# Nanobody substitutions against a YlxR domain

The target is a bacterial YlxR domain-containing protein. Its site combines a helix, a neighbouring strand and the loop following that helix.

Target sequence: MAEVTNKSRPRHVPQRTCVACRRTTVKRDLVRIVRTPEGTVEIDASGKKSGRGAYLCRAQQCWQSALKKERLDYALKTKLTPAEKEALLQYAHSLPAQSEEG

Starting nanobody binder: EVQLQASGGGLVQPGGSLRLSCAASGITTTPAVMSWYRQAPGKQREVVATIDSGLIPNYQDSVEGRFTISRDMAKNTVYLQMNSLKPEDTAVYFCNALPTSGGLNLYWGQGTQVTVSS

Folding the sequences together gives this model.
Amino acid sequence: MAEVTNKSRPRHVPQRTCVACRRTTVKRDLVRIVRTPEGTVEIDASGKKSGRGAYLCRAQQCWQSALKKERLDYALKTKLTPAEKEALLQYAHSLPAQSEEG
Amino acid sequence: EVQLQASGGGLVQPGGSLRLSCAASGITTTPAVMSWYRQAPGKQREVVATIDSGLIPNYQDSVEGRFTISRDMAKNTVYLQMNSLKPEDTAVYFCNALPTSGGLNLYWGQGTQVTVSS
């Protein structure tokens, strides 16, 4: 019976909350930023890097807000340098200006 | 050491075309995003176009339809084809690259001057 193979089927799609706008959505629709055990801050495209993570929407507004209000610093328990902030904003320019959907 | 070299600027008439290129050397991992920025005299630097490692472009509204960004993953080179150039496109154009690992070290190239004037 196919029921057995589907018992853990995704009624539980992993969800995460954007640290800027507090919207909760599927993990795949967010970008993870990580502070690695070595203390470096990186964009974690695979979602598999070790370390403390924080999530942001794929929307420039959320990145600008999170950096301006230090919400990303708080979530990662670190102080982002000016160079790190510039790099994060540069990545954000590759995203839509604001969240789609709605 | 990572270095980016931008080239292809010049003087053109309105309606003309230029193709900018920017080759990266010393890169050990594929950049997550490569981008073109421009800065006109007395103005802040602004993003013109970006292209990610999946080759998905994004454009500033004022250049969409006229400019095309592309990327040669094997050569670590990004290009900007600029068509239908207008005087307001006059600026120094810069390229940059954002790595995916080893920290958030944004690499910038030296700029190349684009002048659109009759």

The structures and binding effects described here are computed, not measured. Numbering is sequential along each chain, with no antibody scheme applied. Each mutant is compared with the parent, the best design so far, and its substitutions are kept only if it becomes the new parent.

## Mutant 1

Problem: Does Asn96Arg + Leu98Arg make the binder stickier?

Solution: No, it is predicted to be far less sticky. In the parent's CDR3, Asn96 hydrogen-bonds to target Gln90, and Leu98 rests against target Ala87 and Tyr91. The mutant has no reliable pose. Long, charged side chains probably fit this helix face poorly.

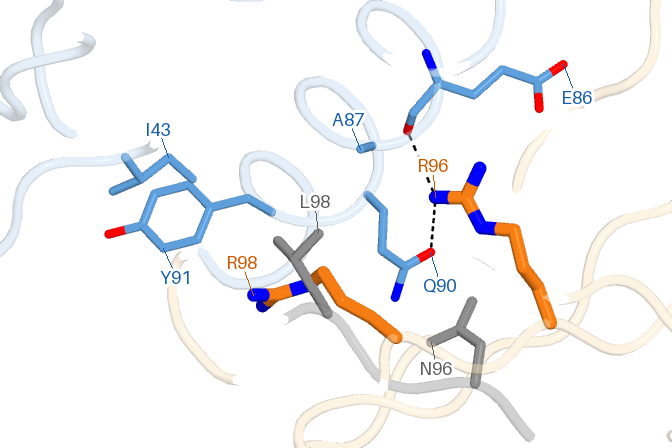
Asn96Arg + Leu98Arg near target Ala87, Gln90 and Tyr91, with old side chains gray, new ones orange and target residues blue. In every panel, a dashed line is a polar contact in that particular model; a bond that most other predictions lack is treated as absent in the text.

## Mutant 2

Problem: What would you anticipate from Asn96His + Leu104Val?

Solution: A steep predicted decline, with no dependable pose. The parent's Leu104, in CDR3, nestles between the target's strand (Val41, Glu42, Ile43) and helix (Glu84, Leu88). Valine may be too short, or histidine may spoil the bond to target Gln90.

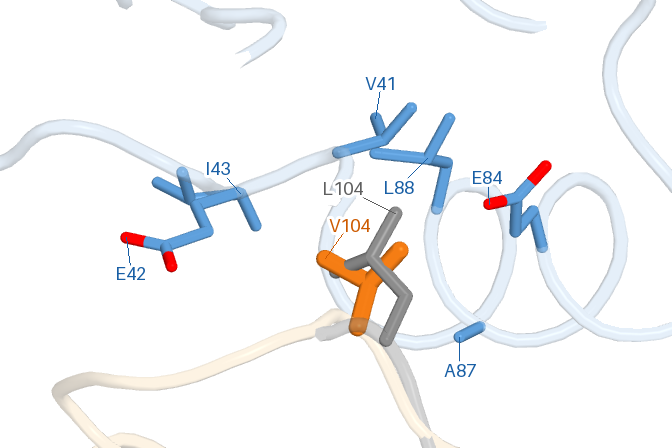
Leu104Val amid target Val41, Ile43 and Leu88.

## Mutant 3

Problem: How does Asn58Phe + Asn96Ser + Leu104Pro stack up against the parent?

Solution: Far behind in predicted binding, with no settled pose. Phenylalanine cannot reproduce the hydrogen bond from CDR2's Asn58 to the target's Leu95 backbone, serine shortens position 96, and proline constrains CDR3. Any could be responsible.

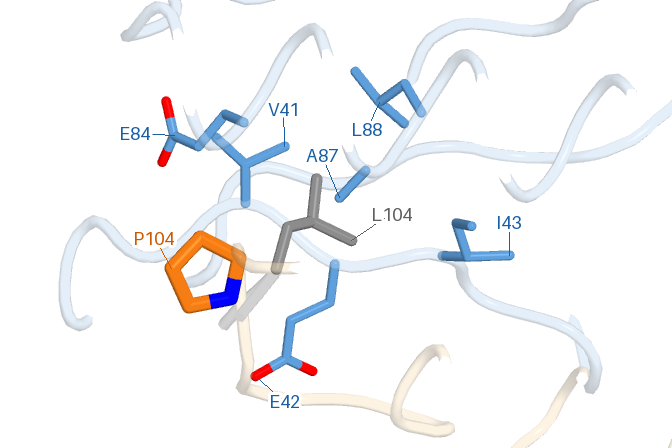
Leu104Pro, laid onto the parent's pose, near target Val41, Ile43 and Leu88.

## Mutant 4

Problem: How is binding affected by Asn105Arg + Leu106Val?

Solution: Positively, according to the prediction, making this the new parent. In CDR3, Asn105 has no stable contact, while arginine grazes target Ala87. Val106 keeps leucine's contacts with target Glu86, Ala87 and Gln90. The contacts hardly explain the gain, and neither substitution can take sole credit.

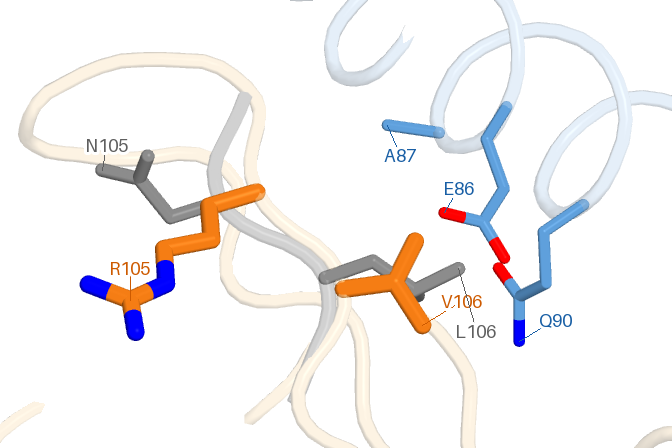
Asn105Arg + Leu106Val beside target Glu86, Ala87 and Gln90.

## Mutant 5

Problem: Is Thr29Ser + Thr30Ile + Leu98Val bad news for binding?

Solution: No, predicted binding rises, and this becomes the parent. CDR1 positions 29 and 30 make no lasting contact before or after. Val98 keeps target Ala87 and Gln90 but leaves Tyr91. Binder Val47, Thr50 and Asn58 lose interactions with target His93 and Leu95, so the contacts leave the gain unexplained.

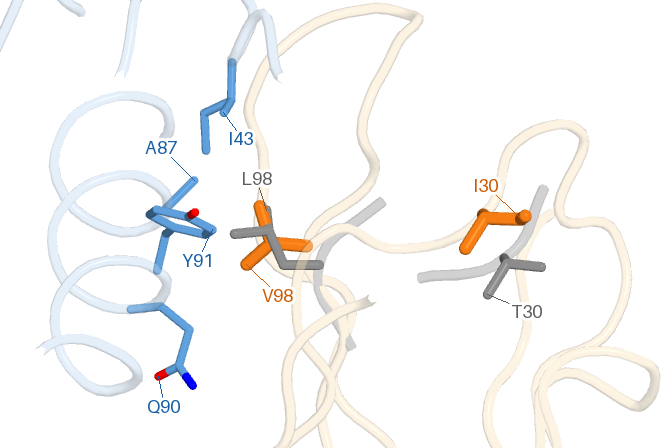
Thr30Ile + Leu98Val, with target Ala87, Gln90 and Tyr91.

## Mutant 6

Problem: How would Ile56Thr change the interaction?

Solution: It likely wouldn't, as predicted binding stays about level. Neither side chain at this CDR2 position steadily touches the target, which may explain why added polarity matters little.

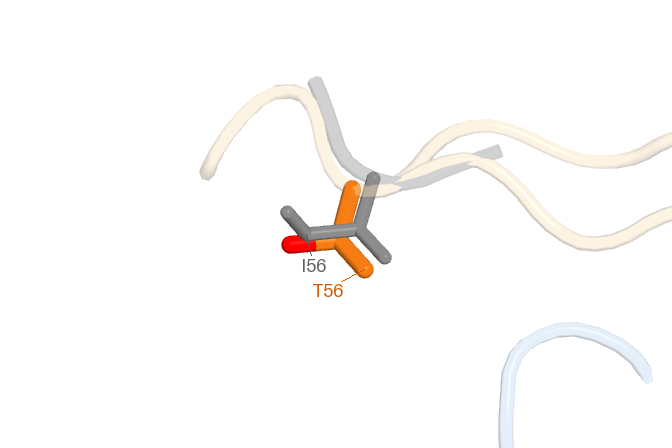
Ile56Thr, with no target residue close enough to draw.

## Mutant 7

Problem: Does Val98Thr make the binder stickier?

Solution: No, it is predicted to be less sticky. Threonine keeps valine's contact with target Ala87 but loses Gln90, and binder Ser35 stops hydrogen-bonding to that glutamine. The side chains are similar in shape, suggesting that this spot prefers a methyl to a hydroxyl.

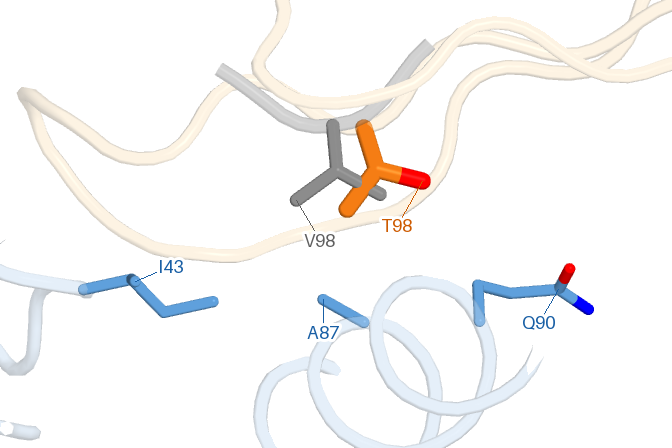
Val98Thr near target Ala87 and Gln90.

## Mutant 8

Problem: What would you anticipate from Asn58Asp?

Solution: A large predicted decline. The parent's Asn58 brushes target His93, Ser94 and Leu95, whereas aspartate brushes only His93. A negative side chain that cannot donate hydrogen bonds may sit badly near the backbone carbonyls at the helix's end.

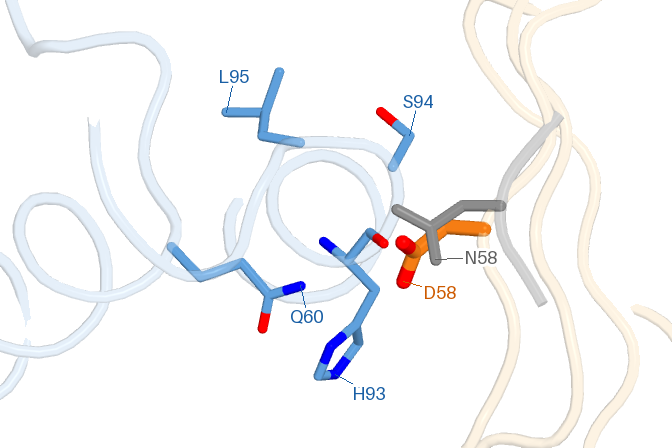
Asn58Asp near target His93, Ser94 and Leu95.

## Mutant 9

Problem: How does Val106Leu stack up against the parent?

Solution: Behind it in predicted binding. Leucine retains target Glu86 and Gln90 but loses Ala87, although binder Asn58 regains its bond to the target's Leu95 backbone. Compact valine seems to fit the helix better, which suggests it contributes to the gain in mutant 4.

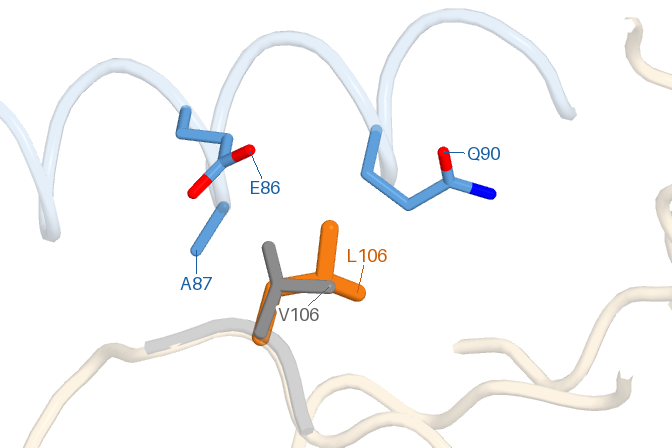
Val106Leu beside target Glu86, Ala87 and Gln90.

## Mutant 10

Problem: How is binding affected by Val98Leu + Arg105Asn?

Solution: Negatively, the prediction says. Leu98 trades target Ala87 and Gln90 for Tyr91, and Asn105 lacks arginine's light touch on target Ala83. Binder Ser35 and Tyr37 also let go of target Gln90, and binder Val106 of target Glu86. Together, these reversions appear to loosen the hold on the helix.

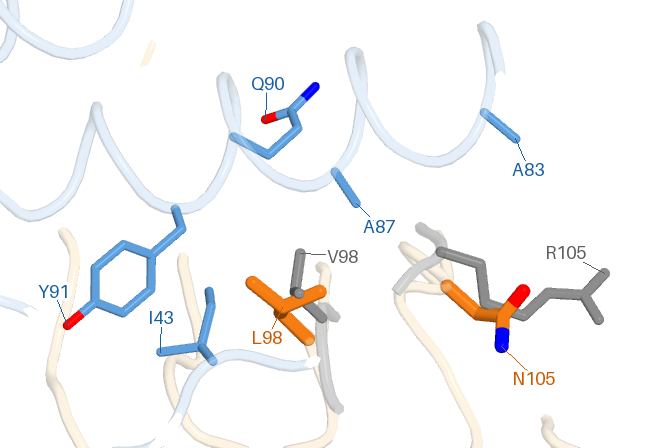
Val98Leu + Arg105Asn near target Ala83, Ala87, Gln90 and Tyr91.

## Mutant 11

Problem: Is Asn58Ser + Ser101Arg bad news for binding?

Solution: Yes, predicted binding suffers. Ser58 settles against target Ser94 but loses asparagine's glancing contacts with His93 and Leu95. In CDR3, Arg101 only skims target Glu42 and Lys49, as serine does. The shorter reach or the added charge could be the cost.

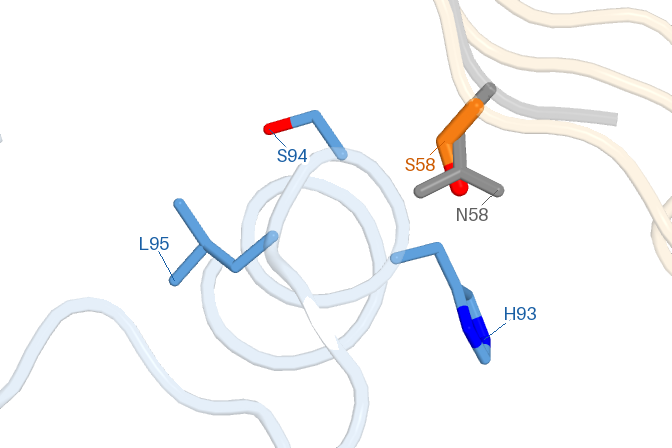
Asn58Ser near target His93, Ser94 and Leu95.

## Mutant 12

Problem: How would Val33Trp + Ser35Pro + Leu104Met change the interaction?

Solution: It is predicted to weaken greatly, leaving no trustworthy pose. In the parent's CDR1, Val33 lies against target Tyr91 and Ser35 bonds to target Gln90. Tryptophan may crowd the helix, proline may distort the binder's strand, and methionine may fill leucine's pocket differently.

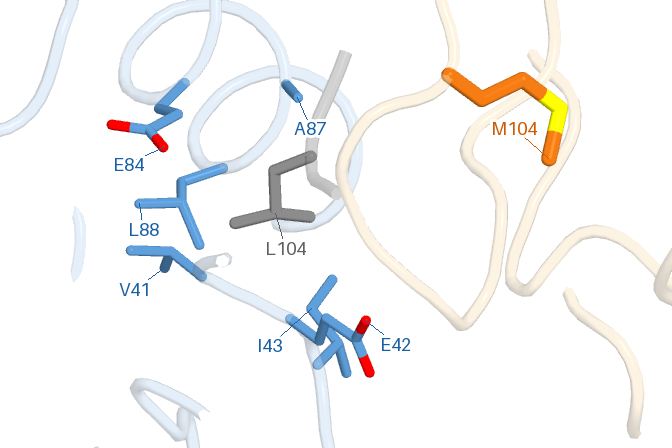
Leu104Met, laid onto the parent's pose, amid target Val41, Ile43 and Leu88.

## Mutant 13

Problem: Does Thr100Ile + Ser101Arg make the binder stickier?

Solution: No, it is predicted to be less sticky. The backbone hydrogen bond from CDR3's Thr100 to target Lys49 gives way to faint contacts with target Glu42, Ile43, Ala45 and Lys49. Arg101 now sits close to that lysine, so charge repulsion may contribute.

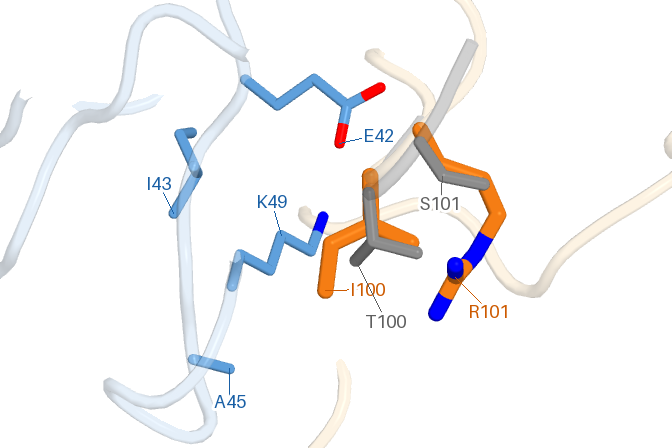
Thr100Ile + Ser101Arg near target Glu42, Ile43, Ala45 and Lys49.

## Mutant 14

Problem: What would you anticipate from Ser101Tyr + Arg105Asn + Val106Ile?

Solution: A predicted decline. Tyr101 and Ile106 touch the same target residues as their predecessors, and binder Asn58 recovers its bond to target Leu95. Asn105 loses the light contact with target Ala83, but so small a change does not clearly explain the result.

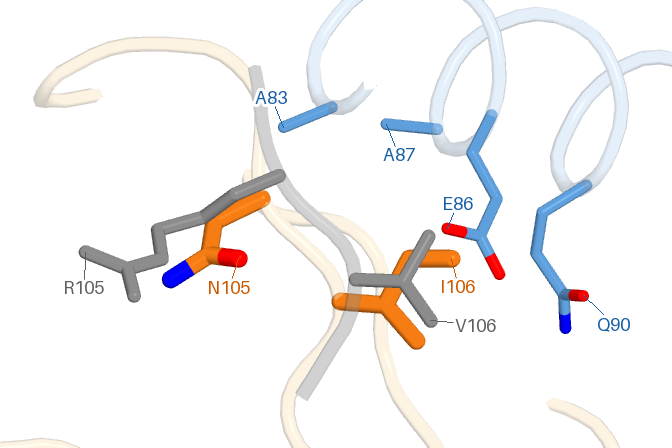
Arg105Asn + Val106Ile near target Ala83, Glu86, Ala87 and Gln90.

## Mutant 15

Problem: How does Asn96Tyr stack up against the parent?

Solution: Far behind in predicted binding, with no credible pose. Asn96 both presses against target Gln90 and hydrogen-bonds to it. This substitution isolates the position, suggesting a close amide pairing that a bulky ring cannot reproduce.

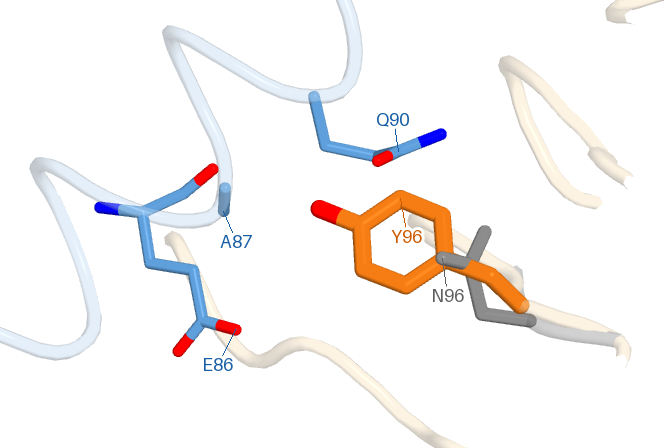
Asn96Tyr, laid onto the parent's pose, near target Glu86, Ala87 and Gln90.

## Mutant 16

Problem: How is binding affected by Asp52Asn + Asn58Glu + Asn96Tyr?

Solution: Very negatively in the prediction, again without a reliable pose. In the parent's CDR2, Asp52 and Asn58 both graze target Ser94. Tyr96 alone causes a similar loss, so we learn only that the other substitutions do not rescue it.

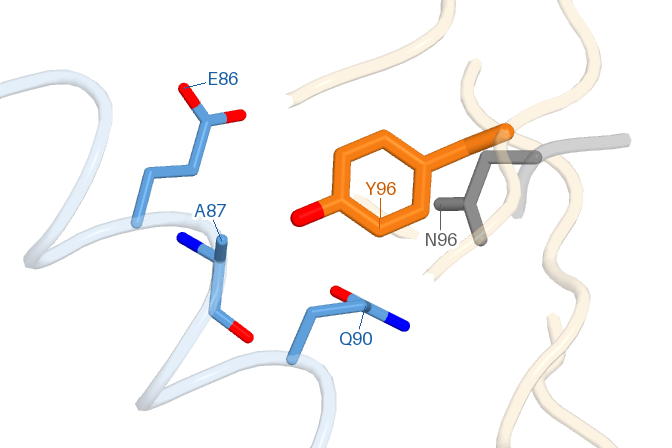
Asn96Tyr near target Glu86, Ala87 and Gln90.

## Mutant 17

Problem: Is Leu104Phe bad news for binding?

Solution: Yes, predicted binding suffers. The ring touches the same target residues, but leucine's backbone bond to target Val41 disappears, as do those from binder Thr100 and Gly102 to target Lys49 and Glu42. The extra bulk probably displaces CDR3, outweighing bonds gained by binder Thr50 and Asn58 to target His93 and Leu95.

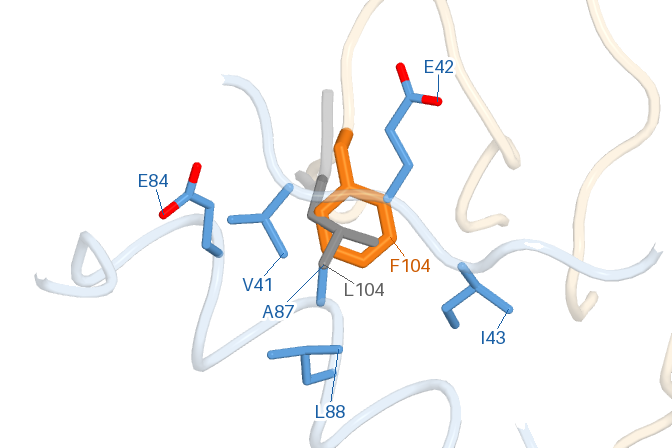
Leu104Phe amid target Val41, Glu42, Ile43 and Leu88.

## Mutant 18

Problem: How would Pro99Ile change the interaction?

Solution: It is predicted to strengthen greatly, making this the new parent. Neither residue at this CDR3 position steadily touches the target, so removing proline's constraint may let the loop reseat.

Framework Tyr37 and Val47 gain contact with target His93, and binder Asn58 bonds to target Leu95 again. Binder Thr100 switches its backbone bond from target Lys49 to Ile43. Binder Ser35 loses its bond to target Gln90, and binder Leu104 its contact with target Ile43.

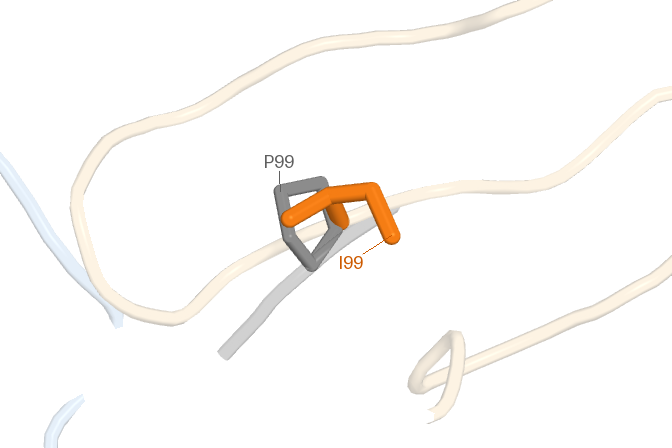
Pro99Ile, with no target residue close enough to draw.

## What the predictions favor

The best design is mutant 18, carrying Thr29Ser + Thr30Ile + Leu98Val + Pro99Ile + Asn105Arg + Leu106Val. It has a confidently modelled interface and is predicted to bind far better than the starting nanobody.

Final sequence: EVQLQASGGGLVQPGGSLRLSCAASGITSIPAVMSWYRQAPGKQREVVATIDSGLIPNYQDSVEGRFTISRDMAKNTVYLQMNSLKPEDTAVYFCNAVITSGGLRVYWGQGTQVTVSS

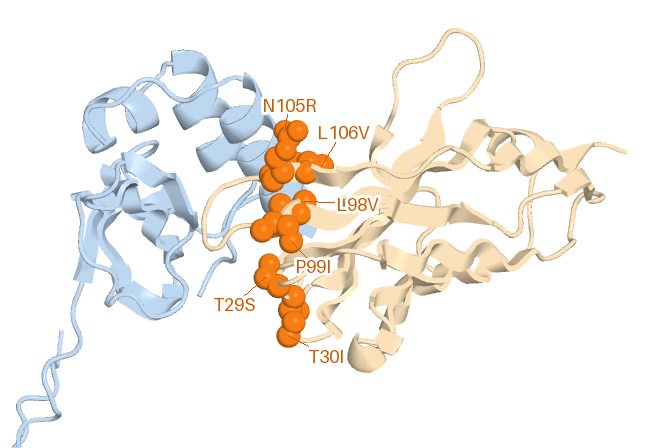
The final complex, with the target pale blue, the binder pale orange and side chains that differ from the start as orange spheres.

Along the target's helix, the predictions favor asparagine at binder position 96, paired with target Gln90, and small nonpolar valines at 98 and 106 against target Ala87. Binder Ala32 and Val33 cover target Tyr91, while framework Tyr37 bonds to target Gln90 and His93, and framework Trp108 to target Glu86. At the helix's end, binder Val47 and Thr50 meet target His93, and a neutral amide at 58 reaches the target's Leu95 backbone.

Toward the strand, they favor leucine at binder position 104, between target Val41 and Leu88, with backbone bonds from binder Thr100 and Gly102 to target Ile43 and Glu42. Isoleucine beats proline at binder position 99, apparently indirectly. Arginine at 105 is worth keeping, though it is never tested alone.

In the binder, the predictions argue against tyrosine at 96, aspartate at 58, threonine at 98 and extra bulk at 104 or 106. Less certainly, they discourage a positive charge at 101, beside target Lys49.